Scientist: The target is a bacterial transposase, possibly just one domain of it: MTDLGILQEIIEDEFLDIVKNILKPSEEKLRVVLNDKSFIDIRLSQKVKNRFDFHWERRHINGTIFRYDNFPDIRFKHLKSFPEHFHYQKDNKVIEAKFRKSPKQGFKDFMNFVRSYLKKEK

The starting binder is this nanobody: QVQLQESGGGLVQPGGSLRLSCAASGLTFRFYSMGWFRQAPGKEREFVAMIGTSRRRTDYADSVKGRFTISRDNGKNTVYLQMDSLKPEDTAVYYCAASQIVTPSLRRPELYDSWGQGTQVTVSS

The predicted pose of the binder on its target:
């Protein structure tokens, strides 16, 4: 079963190169502060099995956000990835998610996206 | 309330070995990074070793690399420091510490929010 402890171990093992620190504001949320001062909020529901939300916050840097989540919002039923979907640069720009659907594998794919995105901006 | 209790200190001859243990309670142990620090008389508390929430993530002071090994057992809420090839310079009070912070470097004492009472290690002939 995937929990925040497992995701925190993944960050320590594979993604520490982009991370400044990790905070745990609640039982359902971790905040990963990145070296560029952006952050990723990681949420795993305690009530709904396999419900997740991985939000990369950059509005204070460049006005953008990126979020991979699987809330079954009926507005996105047309996407092949439904209920999974990807907010790309803006909250209202929602596209098909190309990440794996399990919380653990999907988290790794999202973090790889973040690392690659940061590398291209250099 | 977080409580950390060290054990395993004592008197040992140069070249000998000791294993320190630190039992933790009052916390969700697997979310904490753990560290060992030491303080000799008249000196500032110095970093010895740390282990992340991942047991694979470890860091050591240069003075102990290759001689000391940190490990953790999340089932027992315990962190260990295996100290081999001990030298008189290793004589100190050893402190266990815990931190909720996960960062690339946890060498500074200010990053740890919980501390044990310490255990004396004395290395002499």
């Amino acid at each position: 079963m995937t929990d925040l402890g497992i995701l925190q171990e993944i960050i320590e093992d594979e993604f520490l190169d982009i991370v400044k620190n990790i905070l745990k504001p609640s039982e359902e949320k971790l905040r990963v502060v990145l070296n560029d001062k952006s952050f990723i909020d990681i949420r795993l529901s305690q009530k709904v099995k396999n419900r997740f939300d991985f939000h990369w916050e950059r509005r204070h840097i460049n006005g953008t956000i990126f979020r991979y989540d699987n809330f079954p919002d009926i507005r996105f039923k047309h996407l092949k990835s439904f209920p999974e979907h990807f907010h790309y640069q803006k909250d209202n720009k929602v596209i098909e998610a190309k990440f794996r659907k399990s919380p653990k594998q999907g988290f790794k794919d999202f973090m790889n996206f973040v690392r690659s995105y940061l590398k291209k901006e250099k | 309330q977080v409580q950390l209790q060290e054990s395993g200190g004592g008197l040992v001859q140069p070249g000998g070995s000791l294993r320190l243990s630190c039992a933790a309670s009052g916390l969700t142990f697997r979310f904490y990074s753990m560290g060992w620090f030491r303080q000799a008389p008249g000196k500032e508390r110095e970093f010895v070793a740390m282990i992340g929430t991942s047991r694979r993530r470890t860091d050591y002071a240069d003075s102990v690399k290759g001689r000391f090994t940190i490990s953790r057992d999340n089932g027992k809420n315990t962190v260990y420091l295996q100290m081999d090839s001990l030298k008189p310079e290793d004589t100190a009070v050893y402190y266990c510490a815990a931190s909720q912070i996960v960062t690339p470097s946890l060498r500074r004492p200010e990053l740890y929010d919980s501390w044990g009472q310490g255990t004396q290690v004395t290395v002499s002939s």

How does it sit?

Colleague: All the structures and binding effects here are computed, not measured, however plausible they sound. Numbering runs sequentially along each chain, with no antibody scheme.

In CDR1, the binder's Arg30 forms a salt bridge with the target's Asp3, and Phe31 lies against the target's Leu4, Gly5 and Lys24. CDR2 faces an acidic target helix: the binder's Thr53, Ser54 and Arg57 engage Glu12, while Ser54 and Arg56 engage Asp13. In CDR3, Val102 rests on the target's Gln8, Glu12 and Ile22, making a backbone-to-backbone hydrogen bond with Ile22, a strand residue.

Scientist: What happens when the binder's Val102 goes to Pro?

Colleague: It is predicted to bind much more weakly, and no reliable pose emerges. Proline has no backbone NH and restricts the chain's shape, so it may disrupt the pairing with the target's Ile22. Val102 stays.

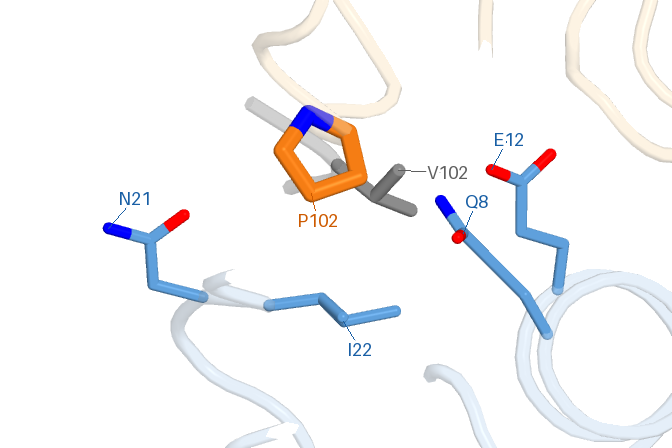
Val102 to Pro near the target's Gln8, Glu12 and Ile22, with the old side chain gray, the new one orange and target residues blue. Each close-up shows one of several predicted models, with close polar atoms joined by dashes; the description keeps to bonds found in a majority of the models.

Scientist: And Gln100 to Tyr with Leu106 to Met, both in CDR3?

Colleague: The pair ranks higher and becomes the best design so far. Gln100 only grazed the target's Ile22, whereas Tyr100 lies against the target's Lys24 and makes a hydrogen bond there involving the backbone. Neither Leu106 nor Met106 holds a steady target contact. The binder's Arg56 also gains a salt bridge to the target's Glu9, though Ser54 and Val102 lose some contact. This step can't tell us which mutation helps.

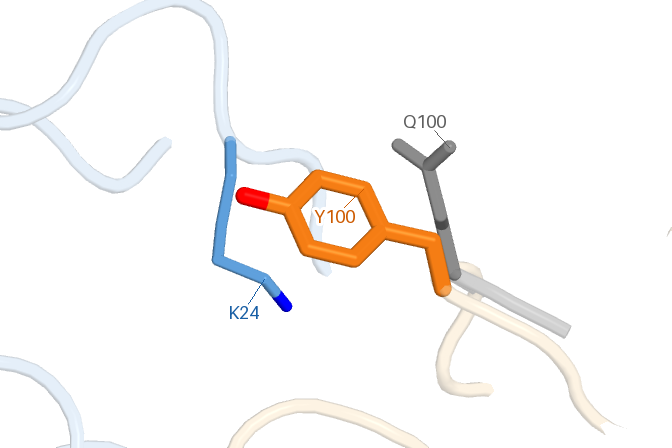
Gln100 to Tyr beside the target's Lys24.

Scientist: What about the neighbor, Ile101 to Trp?

Colleague: That is predicted to destabilize the complex greatly, so Ile101 is kept. The isoleucine only brushes the target's Ile22, yet with tryptophan the binder cannot be placed with confidence. Perhaps the large ring disturbs the loop that presents Val102.

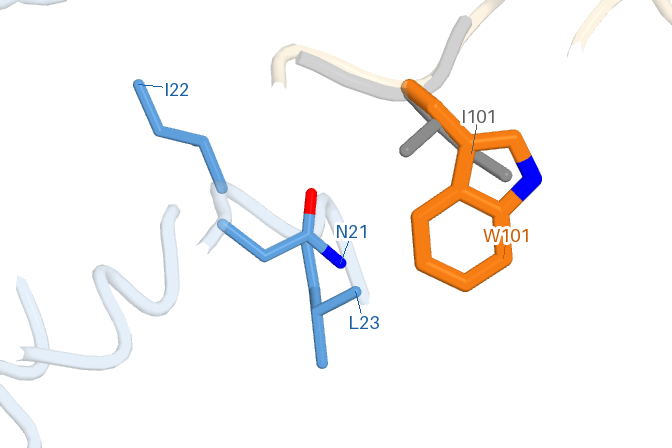
Ile101 to Trp with the target's Asn21, Ile22 and Leu23.

Scientist: Suppose Tyr100 goes to Trp and Val102 to Leu.

Colleague: The design ranks far lower and is dropped. Tyrosine lay on the target's Lys24 and valine on its Glu12 and Ile22, but the variant has no trustworthy pose to compare. Both side chains grow, so crowding at either site is possible.

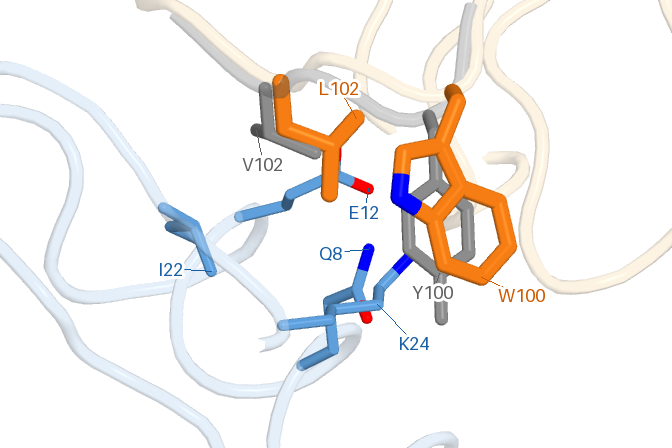
Tyr100 to Trp and Val102 to Leu near the target's Gln8, Glu12, Ile22 and Lys24.

Scientist: In CDR2, what does Gly52 to Lys do?

Colleague: It is predicted to weaken binding severely, and the glycine stays. Gly52 sits just within reach of the target's Glu12, so a positive charge might seem attractive, but the pose becomes uncertain. There may be no room for a long side chain, or the loop may need glycine's flexibility.

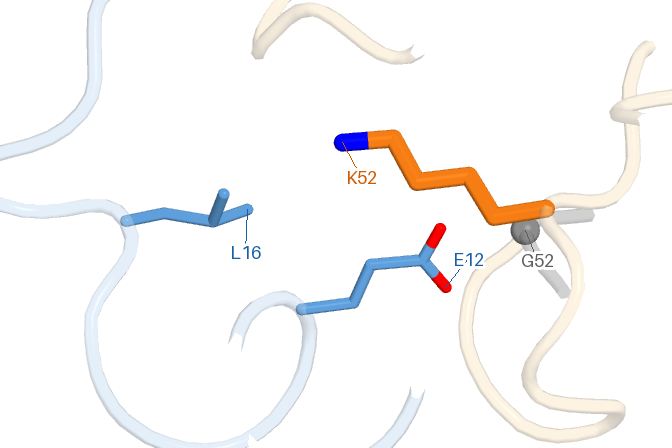
Gly52 to Lys near the target's Glu12 and Leu16.

Scientist: How about Arg30 to Thr in CDR1, together with Tyr100 to Phe?

Colleague: That binder ranks much lower, and neither mutation is kept. The short, neutral Thr30 loses the salt bridge to the target's Asp3 and finds no steady partner. Phe100 still leans on the target's Lys24, without the hydrogen bond. CDR2 gains hydrogen bonds, while the binder's Phe31 and Thr103 lose packing. The missing salt bridge is a plausible cause, but it isn't isolated.

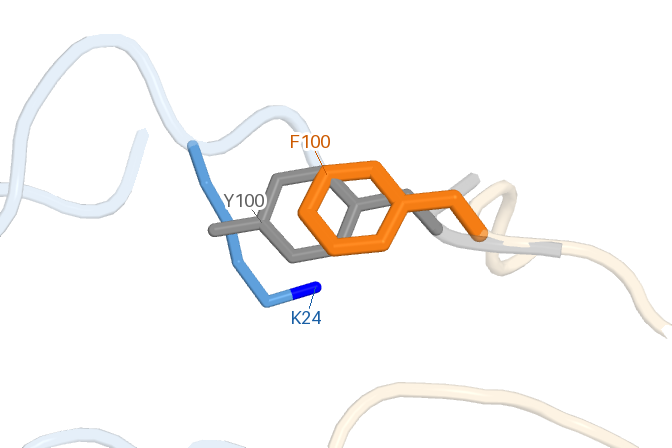
Tyr100 to Phe beside the target's Lys24.

Scientist: And Val102 to Trp?

Colleague: Predicted binding is far weaker, with no dependable pose, so valine remains. It fits between the target's Glu12 and Ile22, and a bulky indole there could push the paired backbones apart.

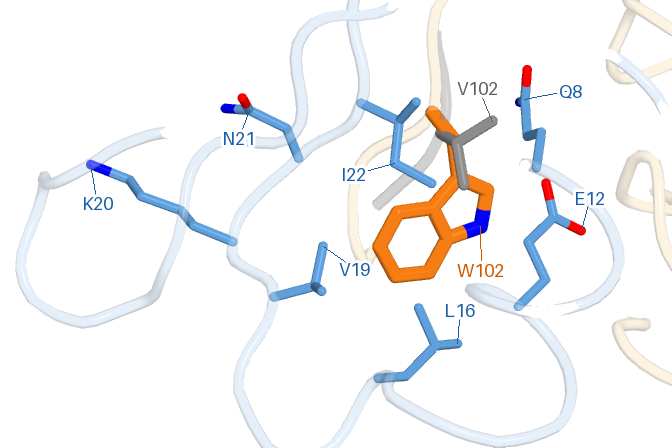
Val102 to Trp among target residues including Gln8, Glu12, Asn21 and Ile22.

Scientist: What comes of Thr53 to Ser, in CDR2?

Colleague: It is predicted to strengthen binding, giving a new best design so far. Serine keeps threonine's backbone and side-chain hydrogen bonds to the target's Glu12, and the binder's Phe31 gains a backbone hydrogen bond to the target's Gln8. Shedding a methyl group while keeping the hydroxyl may let the loops settle better against the helix.

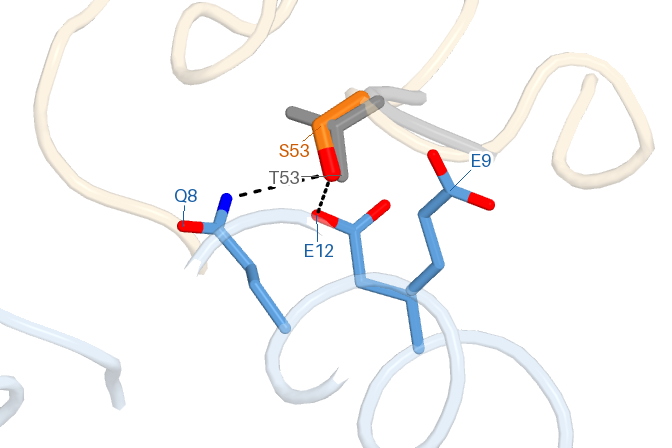
Thr53 to Ser with the target's Gln8, Glu9 and Glu12.

Scientist: In CDR1, what about Phe31 to Thr?

Colleague: That ranks lower, so Phe31 is retained. Threonine keeps the backbone hydrogen bond to the target's Gln8 and adds one to Lys24, but the ring's packing on the target's Leu4, Gly5 and Lys24 is gone. Covering that surface seems to matter more than the added polar contact.

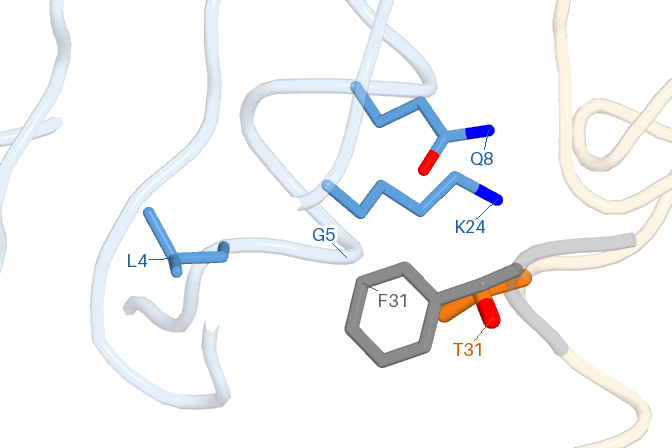
Phe31 to Thr with the target's Leu4, Gly5, Gln8 and Lys24.

Scientist: And Ser53 to Tyr with Ser54 to Pro?

Colleague: Together they are predicted to destabilize the complex badly, and both serines stay. They hydrogen-bonded to the target's Glu12 and Asp13, whereas the variant finds no convincing placement. Tyrosine adds bulk, and proline removes both a hydroxyl and a backbone NH. Either could spoil the fit against those carboxylates.

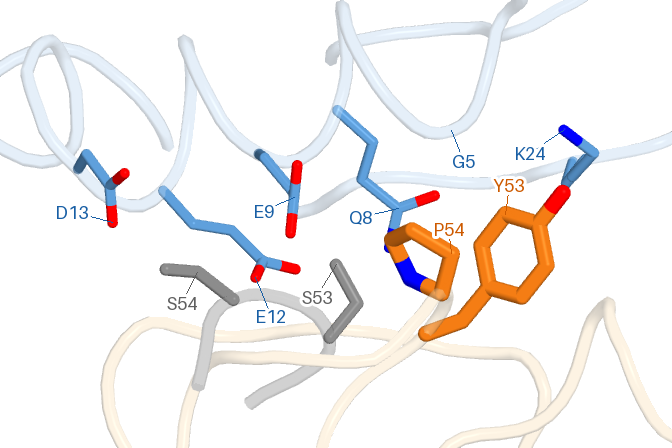
Ser53 to Tyr and Ser54 to Pro near the target's Gln8, Glu9, Glu12 and Asp13.

Scientist: What if Tyr100 goes back to Gln?

Colleague: The reversion is predicted to bind more tightly and is now the best design so far. It gives up the packing and hydrogen bond at the target's Lys24 for a faint touch on Ile22, while the binder's Ser54 regains a backbone hydrogen bond to the target's Glu12. The contacts don't explain this well. The earlier gain may have come from Met106, although Ser53 has arrived since and could alter what suits position 100.

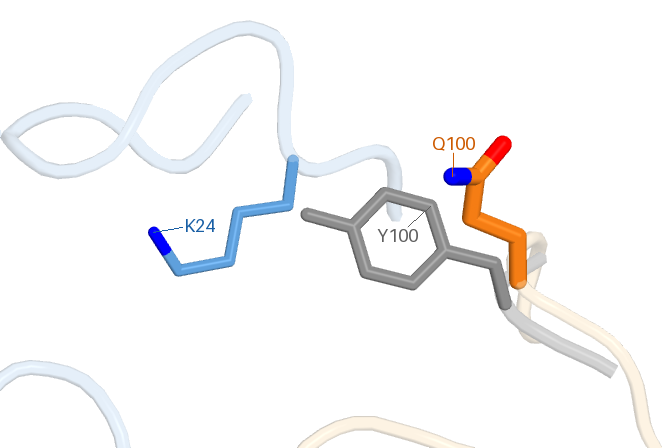
Tyr100 to Gln beside the target's Lys24.

Scientist: How do Phe31 to Leu and Arg57 to Tyr fare?

Colleague: They rank far lower and are discarded. Leu31 still contacts the target's Gln8 and Lys24 but no longer covers Leu4 and Gly5. Tyr57, in CDR2, rests on the target's Glu12 and Leu16 as arginine did, but cannot form the salt bridge. The binder's Arg56 also loses its bridge to the target's Glu9. Both packing and charge pairing suffer, so I can't assign the loss to one mutation.

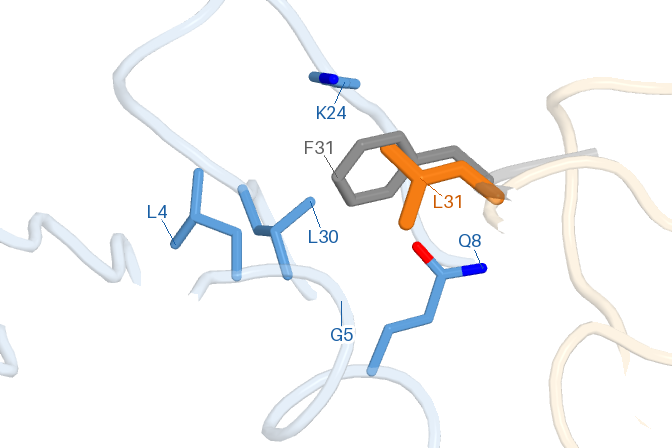
Phe31 to Leu with the target's Leu4, Gly5, Gln8, Lys24 and Leu30.

Scientist: What about Thr28 to Asp, in CDR1?

Colleague: It ranks about the same and isn't adopted. Threonine hardly met the target's Glu27, and aspartate puts a like charge near it. Meanwhile the binder's Phe31 reaches the target's Leu30. Mild repulsion and extra packing may cancel.

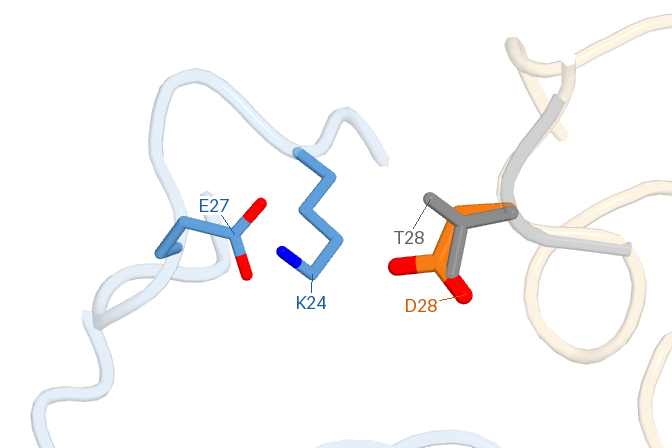
Thr28 to Asp near the target's Lys24 and Glu27.

Scientist: And Phe31 to Leu paired with Val102 to Ile?

Colleague: This combination is predicted to bind much more weakly, so it is set aside. Ile102 preserves valine's contacts, including the backbone pairing, and also reaches the target's Gln8. Leu31 again leaves the target's Leu4 and Gly5 uncovered, and the binder's Arg30 loses contact with the target's Gly5 and Glu9. I suspect the missing ring, given the Thr31 result, but isoleucine could contribute.

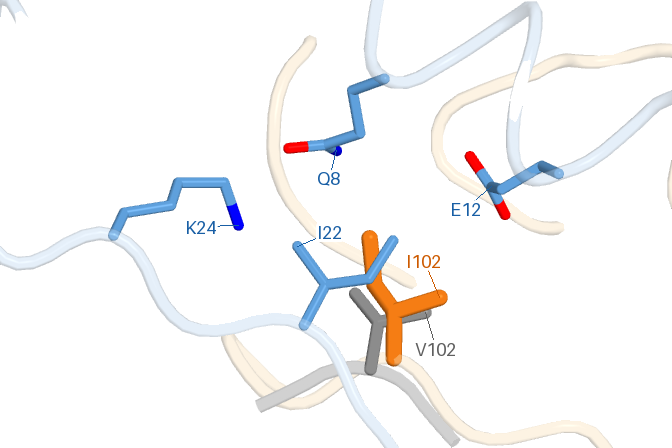
Val102 to Ile with the target's Gln8, Glu12, Ile22 and Lys24.

Scientist: What does Thr28 to Asp do alongside Ser33 to Ala, also in CDR1?

Colleague: The pair is predicted to stabilize the complex, making it the best design so far. As before, Asp28 sits near the target's Glu27, and Phe31 gains the target's Leu30. The binder's Ser54 loses its backbone bond to the target's Glu12, and Ile101 its packing on Leu23. Since Asp28 alone made little difference, the gain points to Ala33, by itself or in combination. Neither serine nor alanine steadily touches the target there, so the effect may be on loop shape.

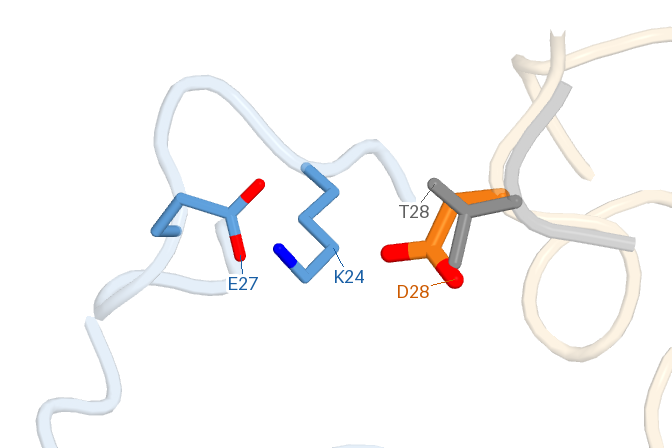
Thr28 to Asp beside the target's Lys24 and Glu27.

Scientist: In CDR3, what about Thr103 to Ser?

Colleague: Predicted binding is essentially unchanged, and Thr103 stays. Threonine rests on the target's Asn21, while the smaller serine only skims Lys20 and Asn21. The binder's Pro104 gains packing on the target's Val19 as Val102 loses it on Ile22, which looks like an even trade.

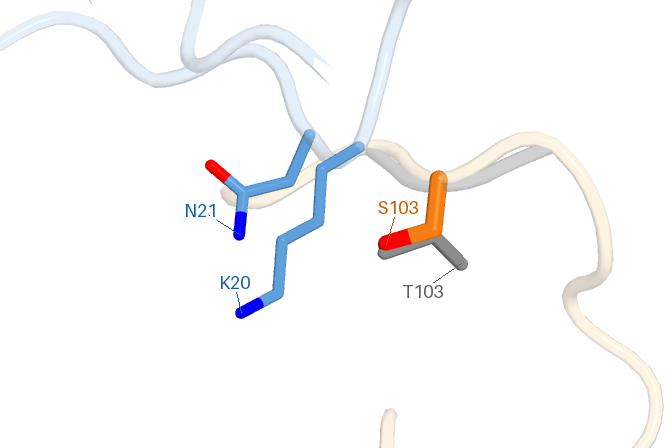
Thr103 to Ser with the target's Lys20 and Asn21.

Scientist: And Arg57 to Asn?

Colleague: It ranks about level, so arginine is kept. Asparagine swaps the salt bridge to the target's Glu12 for a hydrogen bond and no longer reaches Leu16. The binder's Ser54 and Arg56 pick up contacts with the target's Glu12 and Asp13, which may compensate. A positive charge seems optional here.

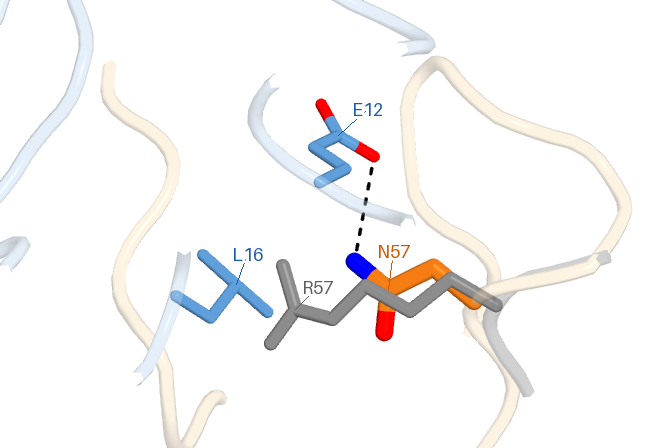
Arg57 to Asn with the target's Glu12 and Leu16.

Scientist: Which design is best overall?

Colleague: The one carrying Thr28 to Asp, Ser33 to Ala, Thr53 to Ser and Leu106 to Met. It ranks far higher than the start, and its interface is predicted with confidence: QVQLQESGGGLVQPGGSLRLSCAASGLDFRFYAMGWFRQAPGKEREFVAMIGSSRRRTDYADSVKGRFTISRDNGKNTVYLQMDSLKPEDTAVYYCAASQIVTPSMRRPELYDSWGQGTQVTVSS

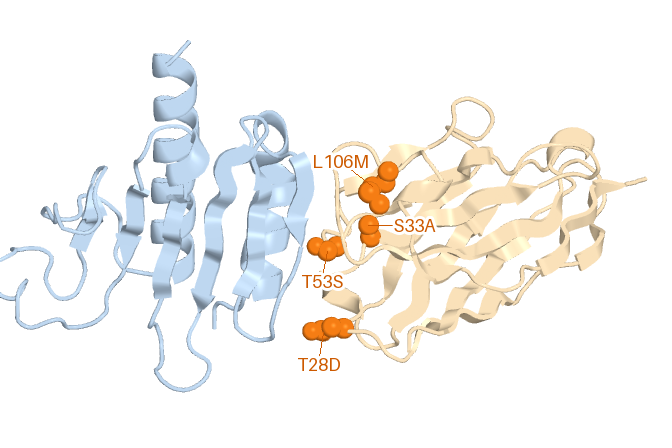
The final complex, with the target pale blue, the binder pale orange and side chains that differ from the start as orange spheres.

Scientist: So what does this target want from a binder?

Colleague: The predictions favor small hydroxyl side chains at binder positions 53 and 54, hydrogen-bonding to the target's Gln8, Glu12 and Asp13. The designs ranking highest keep Arg30 against the target's Asp3 and Arg56 against its Glu9 and Asp13, though neither arginine is tested alone. Position 57 can meet the target's Glu12 with either arginine or asparagine.

They also favor an aromatic ring at binder position 31, covering the target's Leu4, Gly5, Lys24 and Leu30, and a compact valine at 102, with its backbone paired to the target's Ile22. Glutamine is preferred to tyrosine at 100 once Ser53 is present, and Ala33 and Met106 may help indirectly.

They argue against lysine at 52, tryptophan at 101 or 102, proline at 102, tyrosine with proline at 53 and 54, and giving up the ring at 31.